# A nanobody against a Mov34/MPN/PAD-1 family protein

The target is a Mov34/MPN/PAD-1 family protein from Gammaproteobacteria.

Target sequence, possibly a single domain: IGKHILLTMNRIWISEELVDTIITEIVSYAPLETGGAFFGYQAENNDIVITHLISSGPKAKHKKFSFEPDQEYQLSQMEIIYYENEGRLSYLGDWHSHPVSSP

Starting nanobody, numbered sequentially along the chain: QVQLQESGGGLVQPGGSLRLSCAASGLPFGLYTTSWYRQAPGKERELVATTDPMGGNTQYADSVKGRFTISRDNAKNTVSLQMNSLKPEDTAVYYCNLDTVFFSNGEEYWGQGTQVTVSS

Predicted structure:
Amino acid sequence: IGKHILLTMNRIWISEELVDTIITEIVSYAPLETGGAFFGYQAENNDIVITHLISSGPKAKHKKFSFEPDQEYQLSQMEIIYYENEGRLSYLGDWHSHPVSSP
Amino acid sequence: QVQLQESGGGLVQPGGSLRLSCAASGLPFGLYTTSWYRQAPGKERELVATTDPMGGNTQYADSVKGRFTISRDNAKNTVSLQMNSLKPEDTAVYYCNLDTVFFSNGEEYWGQGTQVTVSS
């Protein structure tokens, strides 16, 4: 290895409880798509630590081949978590399911 | 009330350095992508540098790479731009921008701007 760029396949940490929550959500909405947002922090070693899930929200649109989150709900939840944790946590990304293959 | 206050501009000789700062209040600063833009007389406003909400990822315009460094301090609600090896073509009004670009209905805020003049 001449020049080493740490392309940083960051390790992602998430509790089994949060994974179970995601799986439950996917199953409950199948065959419709669903999704949510990851919230947490990046550790000094560049690992990503997911501490919270933010749900799709009550006005989300769940369809067989598309998903639109309730963005106002999600932003408000992010602000709540942000202030409750003194600004130490933030948005890390999102996920959504594809329970049925697209035509 | 949301307020963005830029500081650190001024007159500097070519090859010199300046550090711009933008202090934010009235919003959850750590949820915003922060950017510096600049606008020279007679030109359109252009993106100079941007950093994500946690400060881990940064991007720069080609014209400033290697000379400018964006950084943010979420504990102090500030974003800074260290400008080294300044050239006359860096002369512009520099603007602080906060945006929640991850949501289509996100809020965007602009500072009033700070003048940077690079002249002999």

All structures and outcomes here are computed, and none has been confirmed by experiment.

## CDR2 and the tip of CDR3

Trial 1 makes the edit M54F in the binder's CDR2, where methionine rests against target S90. Computed binding goes up, and the variant becomes the parent, the design on which further edits are made. The phenylalanine keeps that contact and also reaches target Y41, Q42 and L92, probably because a flat ring covers these strands better than a flexible chain.

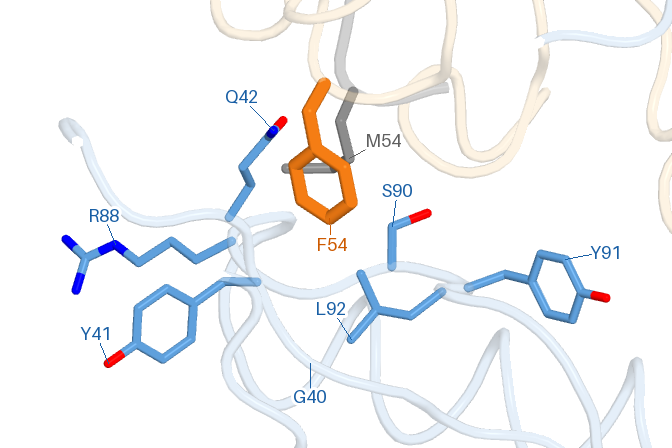
M54F near target Y41, Q42, S90 and L92, with the old side chain gray, the new one orange and target residues blue. These views use one predicted model apiece and draw its polar contacts as dashes; only those that persist from model to model count as bonds in the text.

Trial 2 pairs F103H with S104Y in CDR3. In the parent, F103 packs against target L75, M78 and Y91, and S104 hydrogen-bonds to target Q71. Computed binding holds steady, so the parent stays. The histidine only grazes target Q71, but the tyrosine meets target L75 and binder V101 meets target Y91, which may make up for the lost packing.

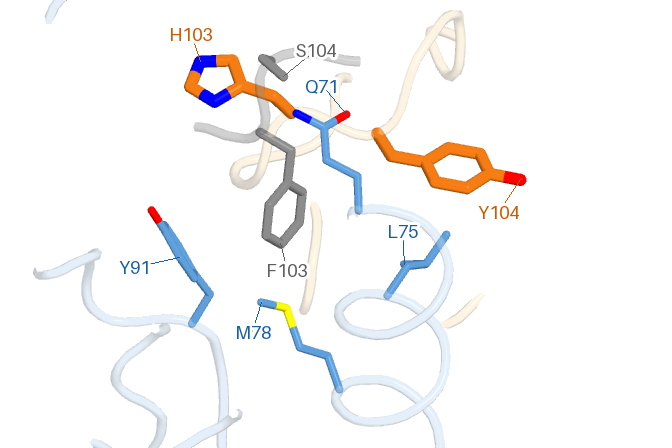
F103H and S104Y with target Q71, L75, M78 and Y91.

Trial 3 combines D52F and P53T in CDR2. D52 has no stable contact, and P53 just brushes target S90. The modelled interface deteriorates sharply, and both edits are dropped. No reliable pose emerges, so contacts cannot explain the result, though these residues may shape the loop that presents F54.

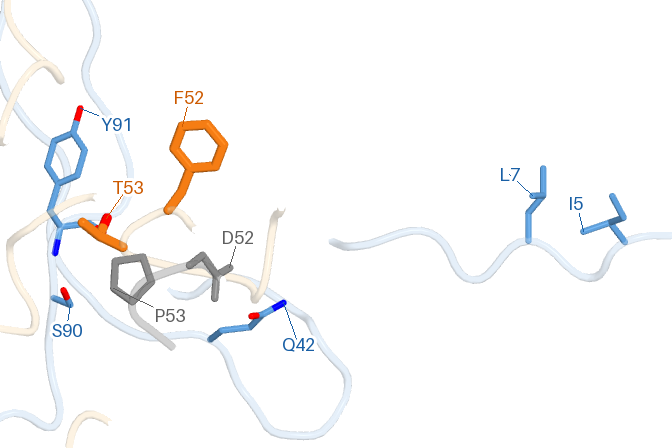
D52F and P53T with target I5, L7, Q42, S90 and Y91.

Trial 4 brings G56I in CDR2 and T100L in CDR3. The glycine scarcely reaches target Q42, and the threonine has no regular partner. The modelled interface improves, and both edits are kept. I56 now lies against target Q42 and L100 against target L75. Either nonpolar side chain could supply the gain by burying more surface.

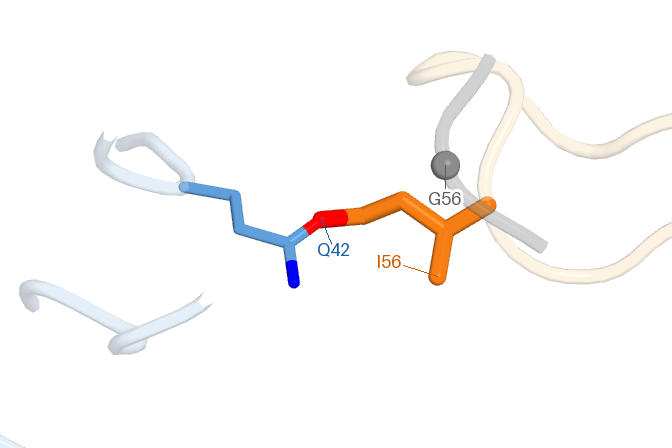
G56I beside target Q42.

Trial 5 tests G30K in CDR1 with I56V. The backbone of G30 hydrogen-bonds to target Y82 and S90, while I56 packs against target Q42. Computed binding falls steeply, and the parent is retained. The variant has no dependable pose. A backbone held so close to the target may leave no room for lysine, although the shorter valine could also contribute.

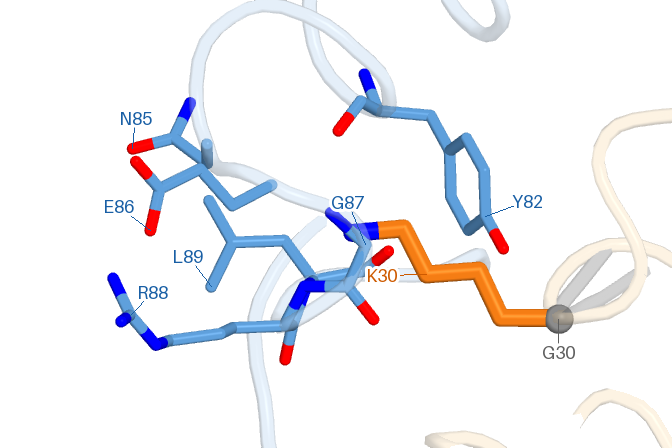
G30K overlaid on the parent's pose, near target Y82, N85, E86, R88 and L89.

Trial 6 is S104G, which removes the CDR3 side chain that hydrogen-bonds to target Q71. Computed binding goes up, making this the new parent. The glycine makes no lasting contact, but the pose shifts: binder Y37, T50 and N57 meet target K3, I5 and L7, respectively, while binder L100 and F103 leave target L75. Glycine's backbone freedom may let the nanobody settle into a fit worth more than the hydrogen bond.

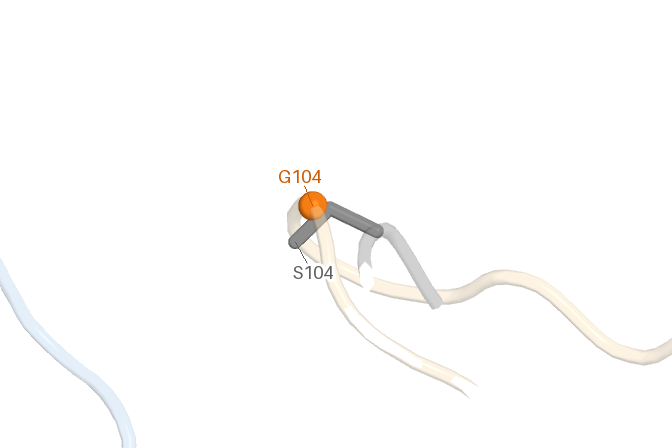
S104G, with the earlier binder overlaid on the variant's pose.

## CDR1 and CDR3 along the target's helix

Trial 7 introduces P28A and T34A in CDR1. P28 sits on target E79, Y82 and Y83, whereas T34 has no steady contact. The modelled interface improves, and the pair is carried forward. A28 still covers both tyrosines, binder L27 gains a backbone hydrogen bond to target Y83, and binder L31 reaches target E79. The contacts just gained with target K3, I5 and L7 fade. Removing proline may relax the loop, but T34A could share the credit.

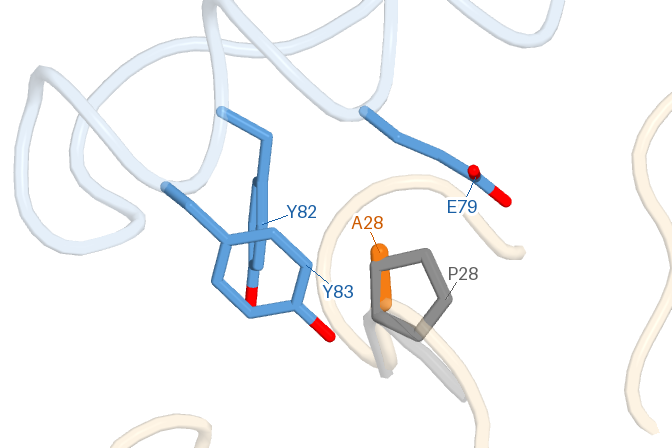
P28A with target E79, Y82 and Y83.

Trial 8 makes F102M in CDR3, where the ring spans target Q71, Q74, L75, M78 and Y91. Computed binding is essentially unchanged, and the edit is not adopted. Methionine retains target L75, M78 and Y91, suggesting that a large nonpolar side chain can serve here without being aromatic.

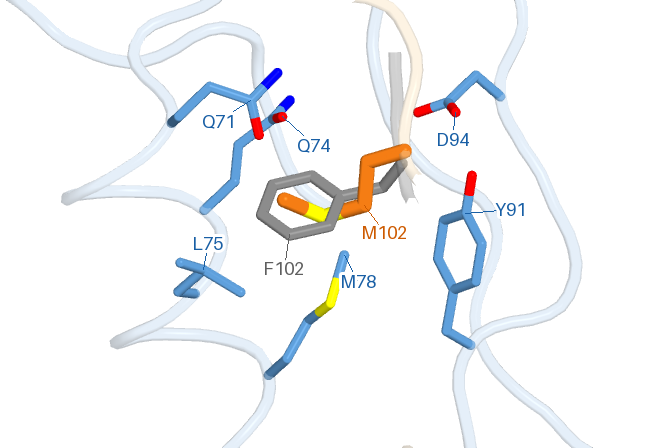
F102M with target Q71, Q74, L75, M78, Y91 and D94.

Trial 9 places A28T where alanine lies against target Y82 and Y83. Computed binding goes down, so alanine stays. Threonine adds hydrogen bonds to target E79 and Y83, yet the backbone bonds from binder L27 to target Y83 and from binder G30 to target Y82 disappear. The branched side chain seems to buy its own contacts at the expense of the loop's fit.

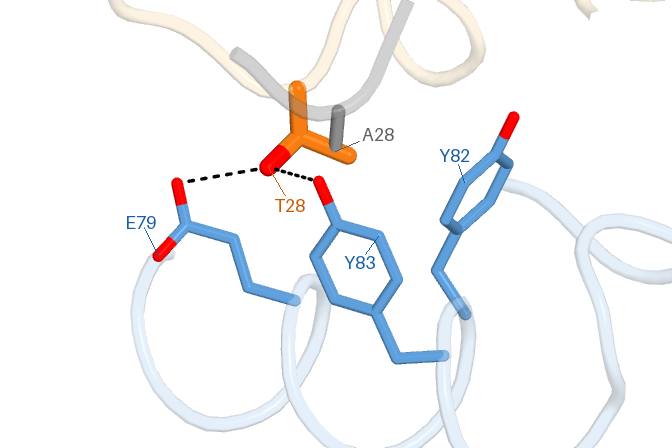
A28T with target E79, Y82 and Y83.

In trial 10, F102S replaces the ring lying across target Q71, Q74, L75, M78 and Y91. The modelled interface deteriorates, and the edit is discarded. Serine touches target Y91 and hydrogen-bonds to target D94, but leaves the helix. The polar contact apparently cannot repay the lost nonpolar packing.

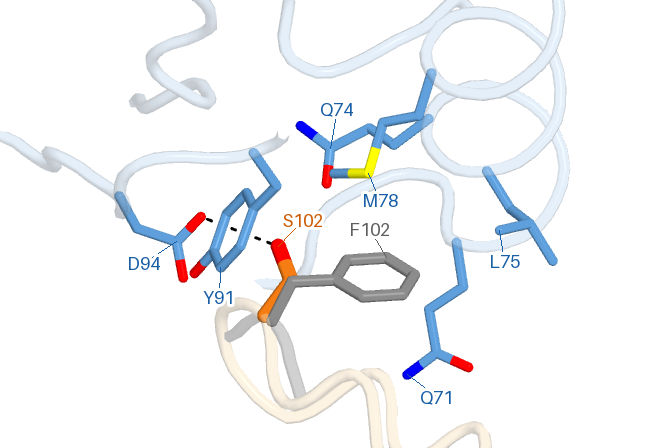
F102S with target Q71, Q74, L75, M78, Y91 and D94.

Trial 11 joins L31V in CDR1 with N105D and G106I in CDR3. L31 nestles among target F39, M78, E79, Y82 and S90; N105 packs on target Q71, which G106 only skims. Computed binding drops heavily, and none of the edits survives. V31 reaches just target F39 and Y82, D105 stays on target Q71, and I106 finds no partner. An underfilled pocket at position 31 is a plausible cause, though replacing G106 could also strain CDR3.

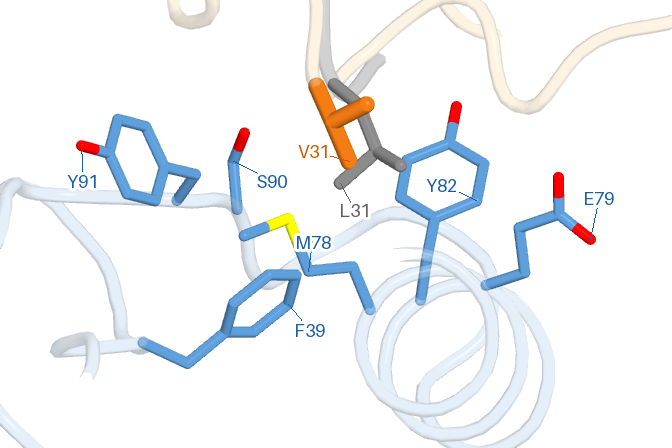
L31V with target F39, M78, E79, Y82, S90 and Y91.

Trial 12 repeats N105D, now with D99N, both in CDR3. N105 rests on target Q71, and D99 has no consistent contact. The modelled interface is about as good as before, and the parent remains. D105 sits more loosely on target Q71, while N99 is still unengaged. This tolerance suggests that N105D was not the main problem in trial 11.

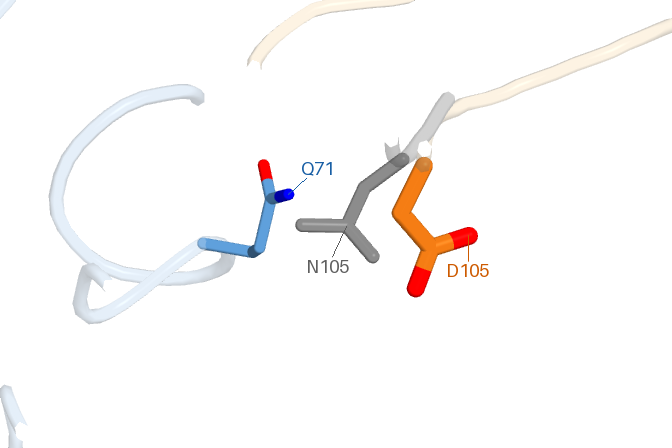
N105D beside target Q71.

Trial 13 tries F102A at the CDR3 position covering target Q71, Q74, L75, M78 and Y91. Computed binding goes down, and phenylalanine is retained. Alanine reaches only target Y91. Together with the serine and methionine variants, this implies that nonpolar bulk matters here in the present pose.

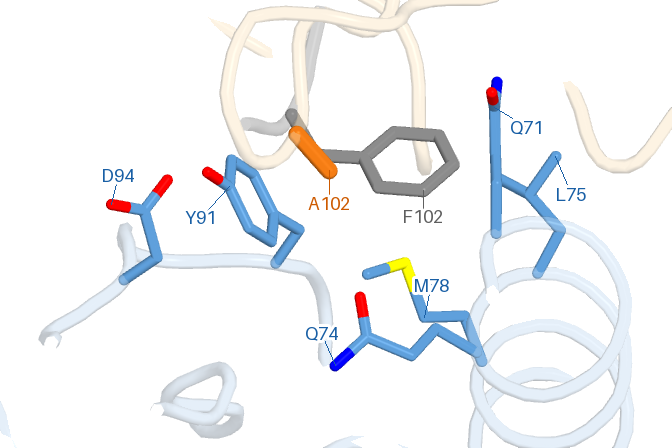
F102A with target Q71, Q74, L75, M78, Y91 and D94.

Trial 14 makes F29L in CDR1, at a residue in only glancing contact with target Y82. The modelled interface deteriorates, leaving the parent in place. Leucine has no steady contact, binder L27 loses its bond to target Y83, and binder F102 slips off target Q74 and L75. F29 may therefore act indirectly, by supporting the binder's loops.

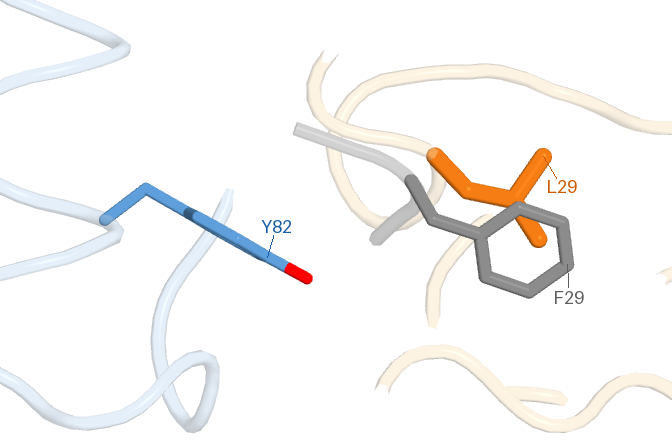
F29L near target Y82.

## The target's strands and N-terminal segment

Trial 15 combines D52E and F54Y in CDR2. D52 lightly touches target Q42, and F54 covers target Y41, Q42, L89, S90 and L92. Computed binding goes down by a wide margin, and both edits are set aside. E52 has no stable contact, the tyrosine keeps only target L92, and binder N57 loses a hydrogen bond to target Q42. Either the added hydroxyl or the longer acid could be displacing the loop.

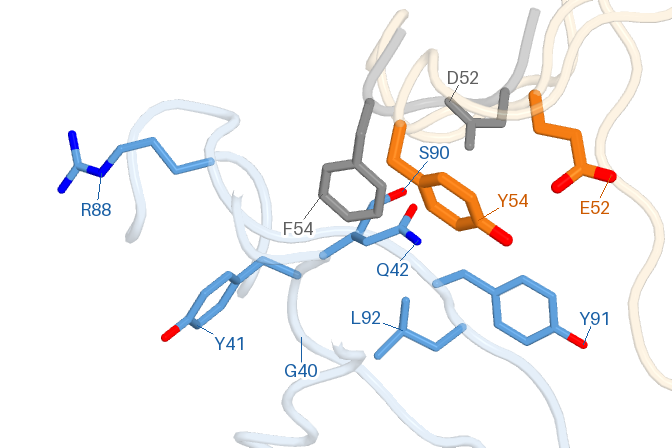
F54Y and D52E with target Y41, Q42, S90 and L92.

Trial 16 changes CDR3 through F102D, N105D and E107V. F102 spans target Q71, Q74, L75, M78 and Y91, N105 lies on target Q71, and E107 on target L75. The modelled interface improves, and all three edits enter the parent.

The pose shifts again. D102 hydrogen-bonds to target H4 and, through backbone, to target Y91. D105 makes a backbone hydrogen bond to target Q71, and V107 hardly reaches target L75. Binder L47 meets target G2, while binder T50 and Q59 meet target I5. Crucially, binder F103 now occupies the patch that F102 covered, which probably explains why position 102 can give up its bulk this time. No single edit can be credited.

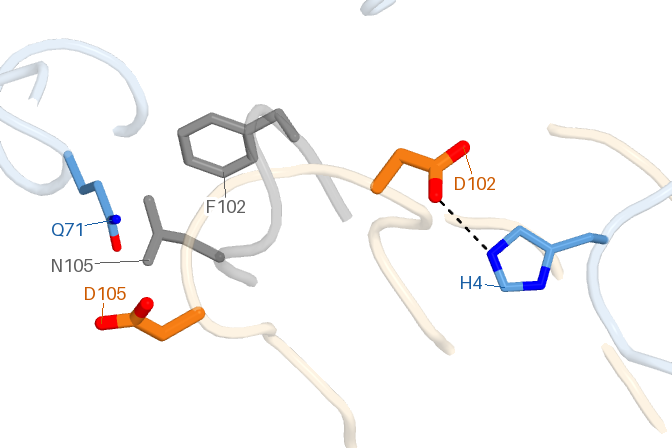
F102D and N105D near target H4 and Q71, with the earlier binder overlaid on the variant's pose.

Trial 17 applies I56A in CDR2 with D99Y and D102S in CDR3. I56 packs on target Q42, D99 now forms a salt bridge with target K3, and D102 bonds to target H4 and Y91. Computed binding plunges, so the parent stands. A56 barely reaches target Q42, Y99 has no partner, and S102 only brushes target Q74, Y91 and D94. Binder L47 and T50 also let go. Losing both acids plausibly releases the N-terminal segment, though I56A may add to the cost.

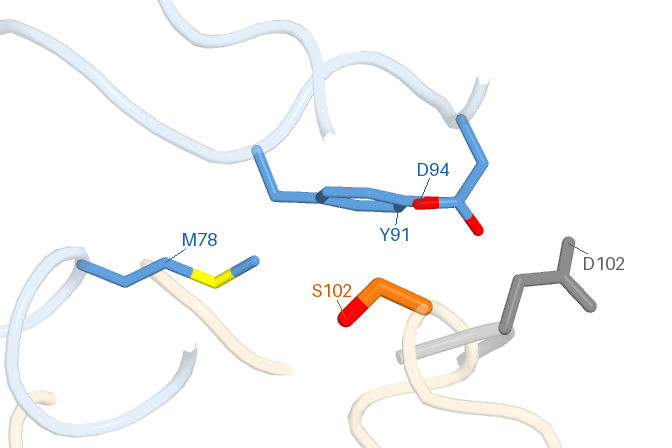
D102S near target M78, Y91 and D94, with the earlier binder overlaid on the variant's pose.

Trial 18 is F54L alone, replacing the CDR2 ring on target Y41, Q42, S90 and L92. The modelled interface deteriorates severely, and the edit is rejected. Leucine merely grazes target G87, binder I56 leaves target Q42, and CDR1 loses backbone bonds to target Y83 and S90. As the comparison with methionine also suggests, this site seems to need the ring's shape as well as nonpolar character.

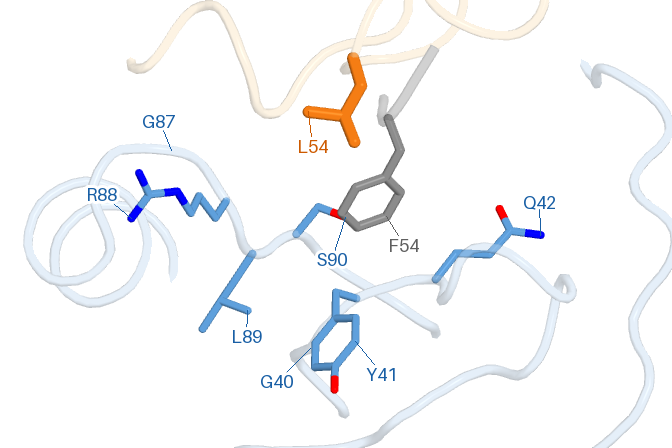
F54L with target Y41, Q42, G87 and S90.

Trial 19 pairs D52E in CDR2 with D102N in CDR3. D52 lies at the fringe of target I5, L7 and Q42, while D102 bonds to target H4 and Y91. Computed binding goes far down, and neither edit is kept. E52 makes no steady contact. N102 preserves the backbone bond to target Y91 but loses target H4, and binder L47 and T50 detach. The charge at 102 may matter, but D52E also appeared in trial 15 and could be responsible.

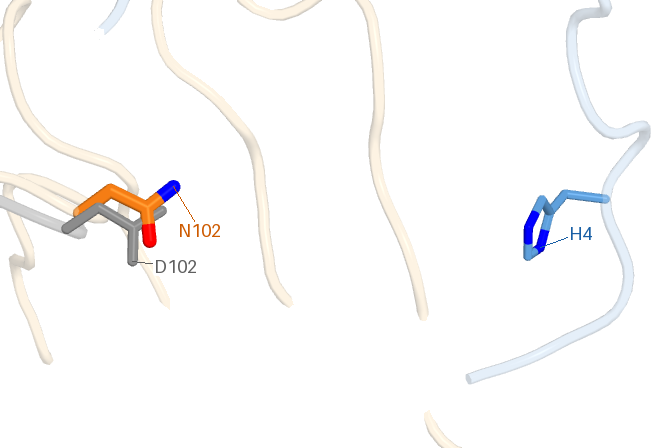
D102N beside target H4.

## The whole interface

The best design comes from trial 16 and carries P28A, T34A, M54F, G56I, T100L, F102D, S104G, N105D and E107V. Its interface is predicted with confidence, and its computed binding is far above that of the starting nanobody.

Final sequence: QVQLQESGGGLVQPGGSLRLSCAASGLAFGLYTASWYRQAPGKERELVATTDPFGINTQYADSVKGRFTISRDNAKNTVSLQMNSLKPEDTAVYYCNLDLVDFGDGVEYWGQGTQVTVSS

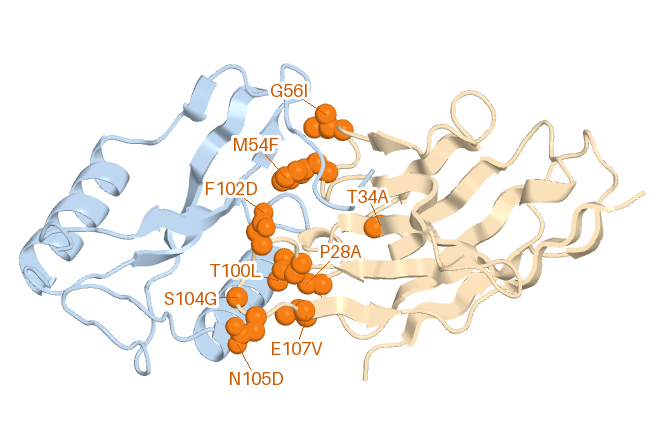
The final complex, with the target pale blue, the binder pale orange and side chains that differ from the start shown as orange spheres.

The predictions favor a CDR1 that hugs the target's helix. That means a small alanine at binder position 28 against target Y82 and Y83, glycine at 30 with its backbone bonded to target Y82 and S90, and leucine at 31 reaching target F39 and M78, with F29 retained alongside. In CDR2 they favor phenylalanine at 54 over target Y41, Q42, S90 and L92, with isoleucine at 56 on target Q42.

In CDR3 they favor a large nonpolar side chain on target L75, M78 and Y91, finally supplied by F103, and glycine at 104. In the final pose, acidic binder residues suit the target's N-terminal segment: D99 and E108 pair with target K3, and D102 bonds to target H4.

The predictions argue against threonine at binder position 28, leucine at 29 or 54, and shrinking the residue on the helix patch unless another takes its place. Changes at 30, 31 and 52 also warrant caution, since each accompanied large drops in computed binding, although none was tested alone.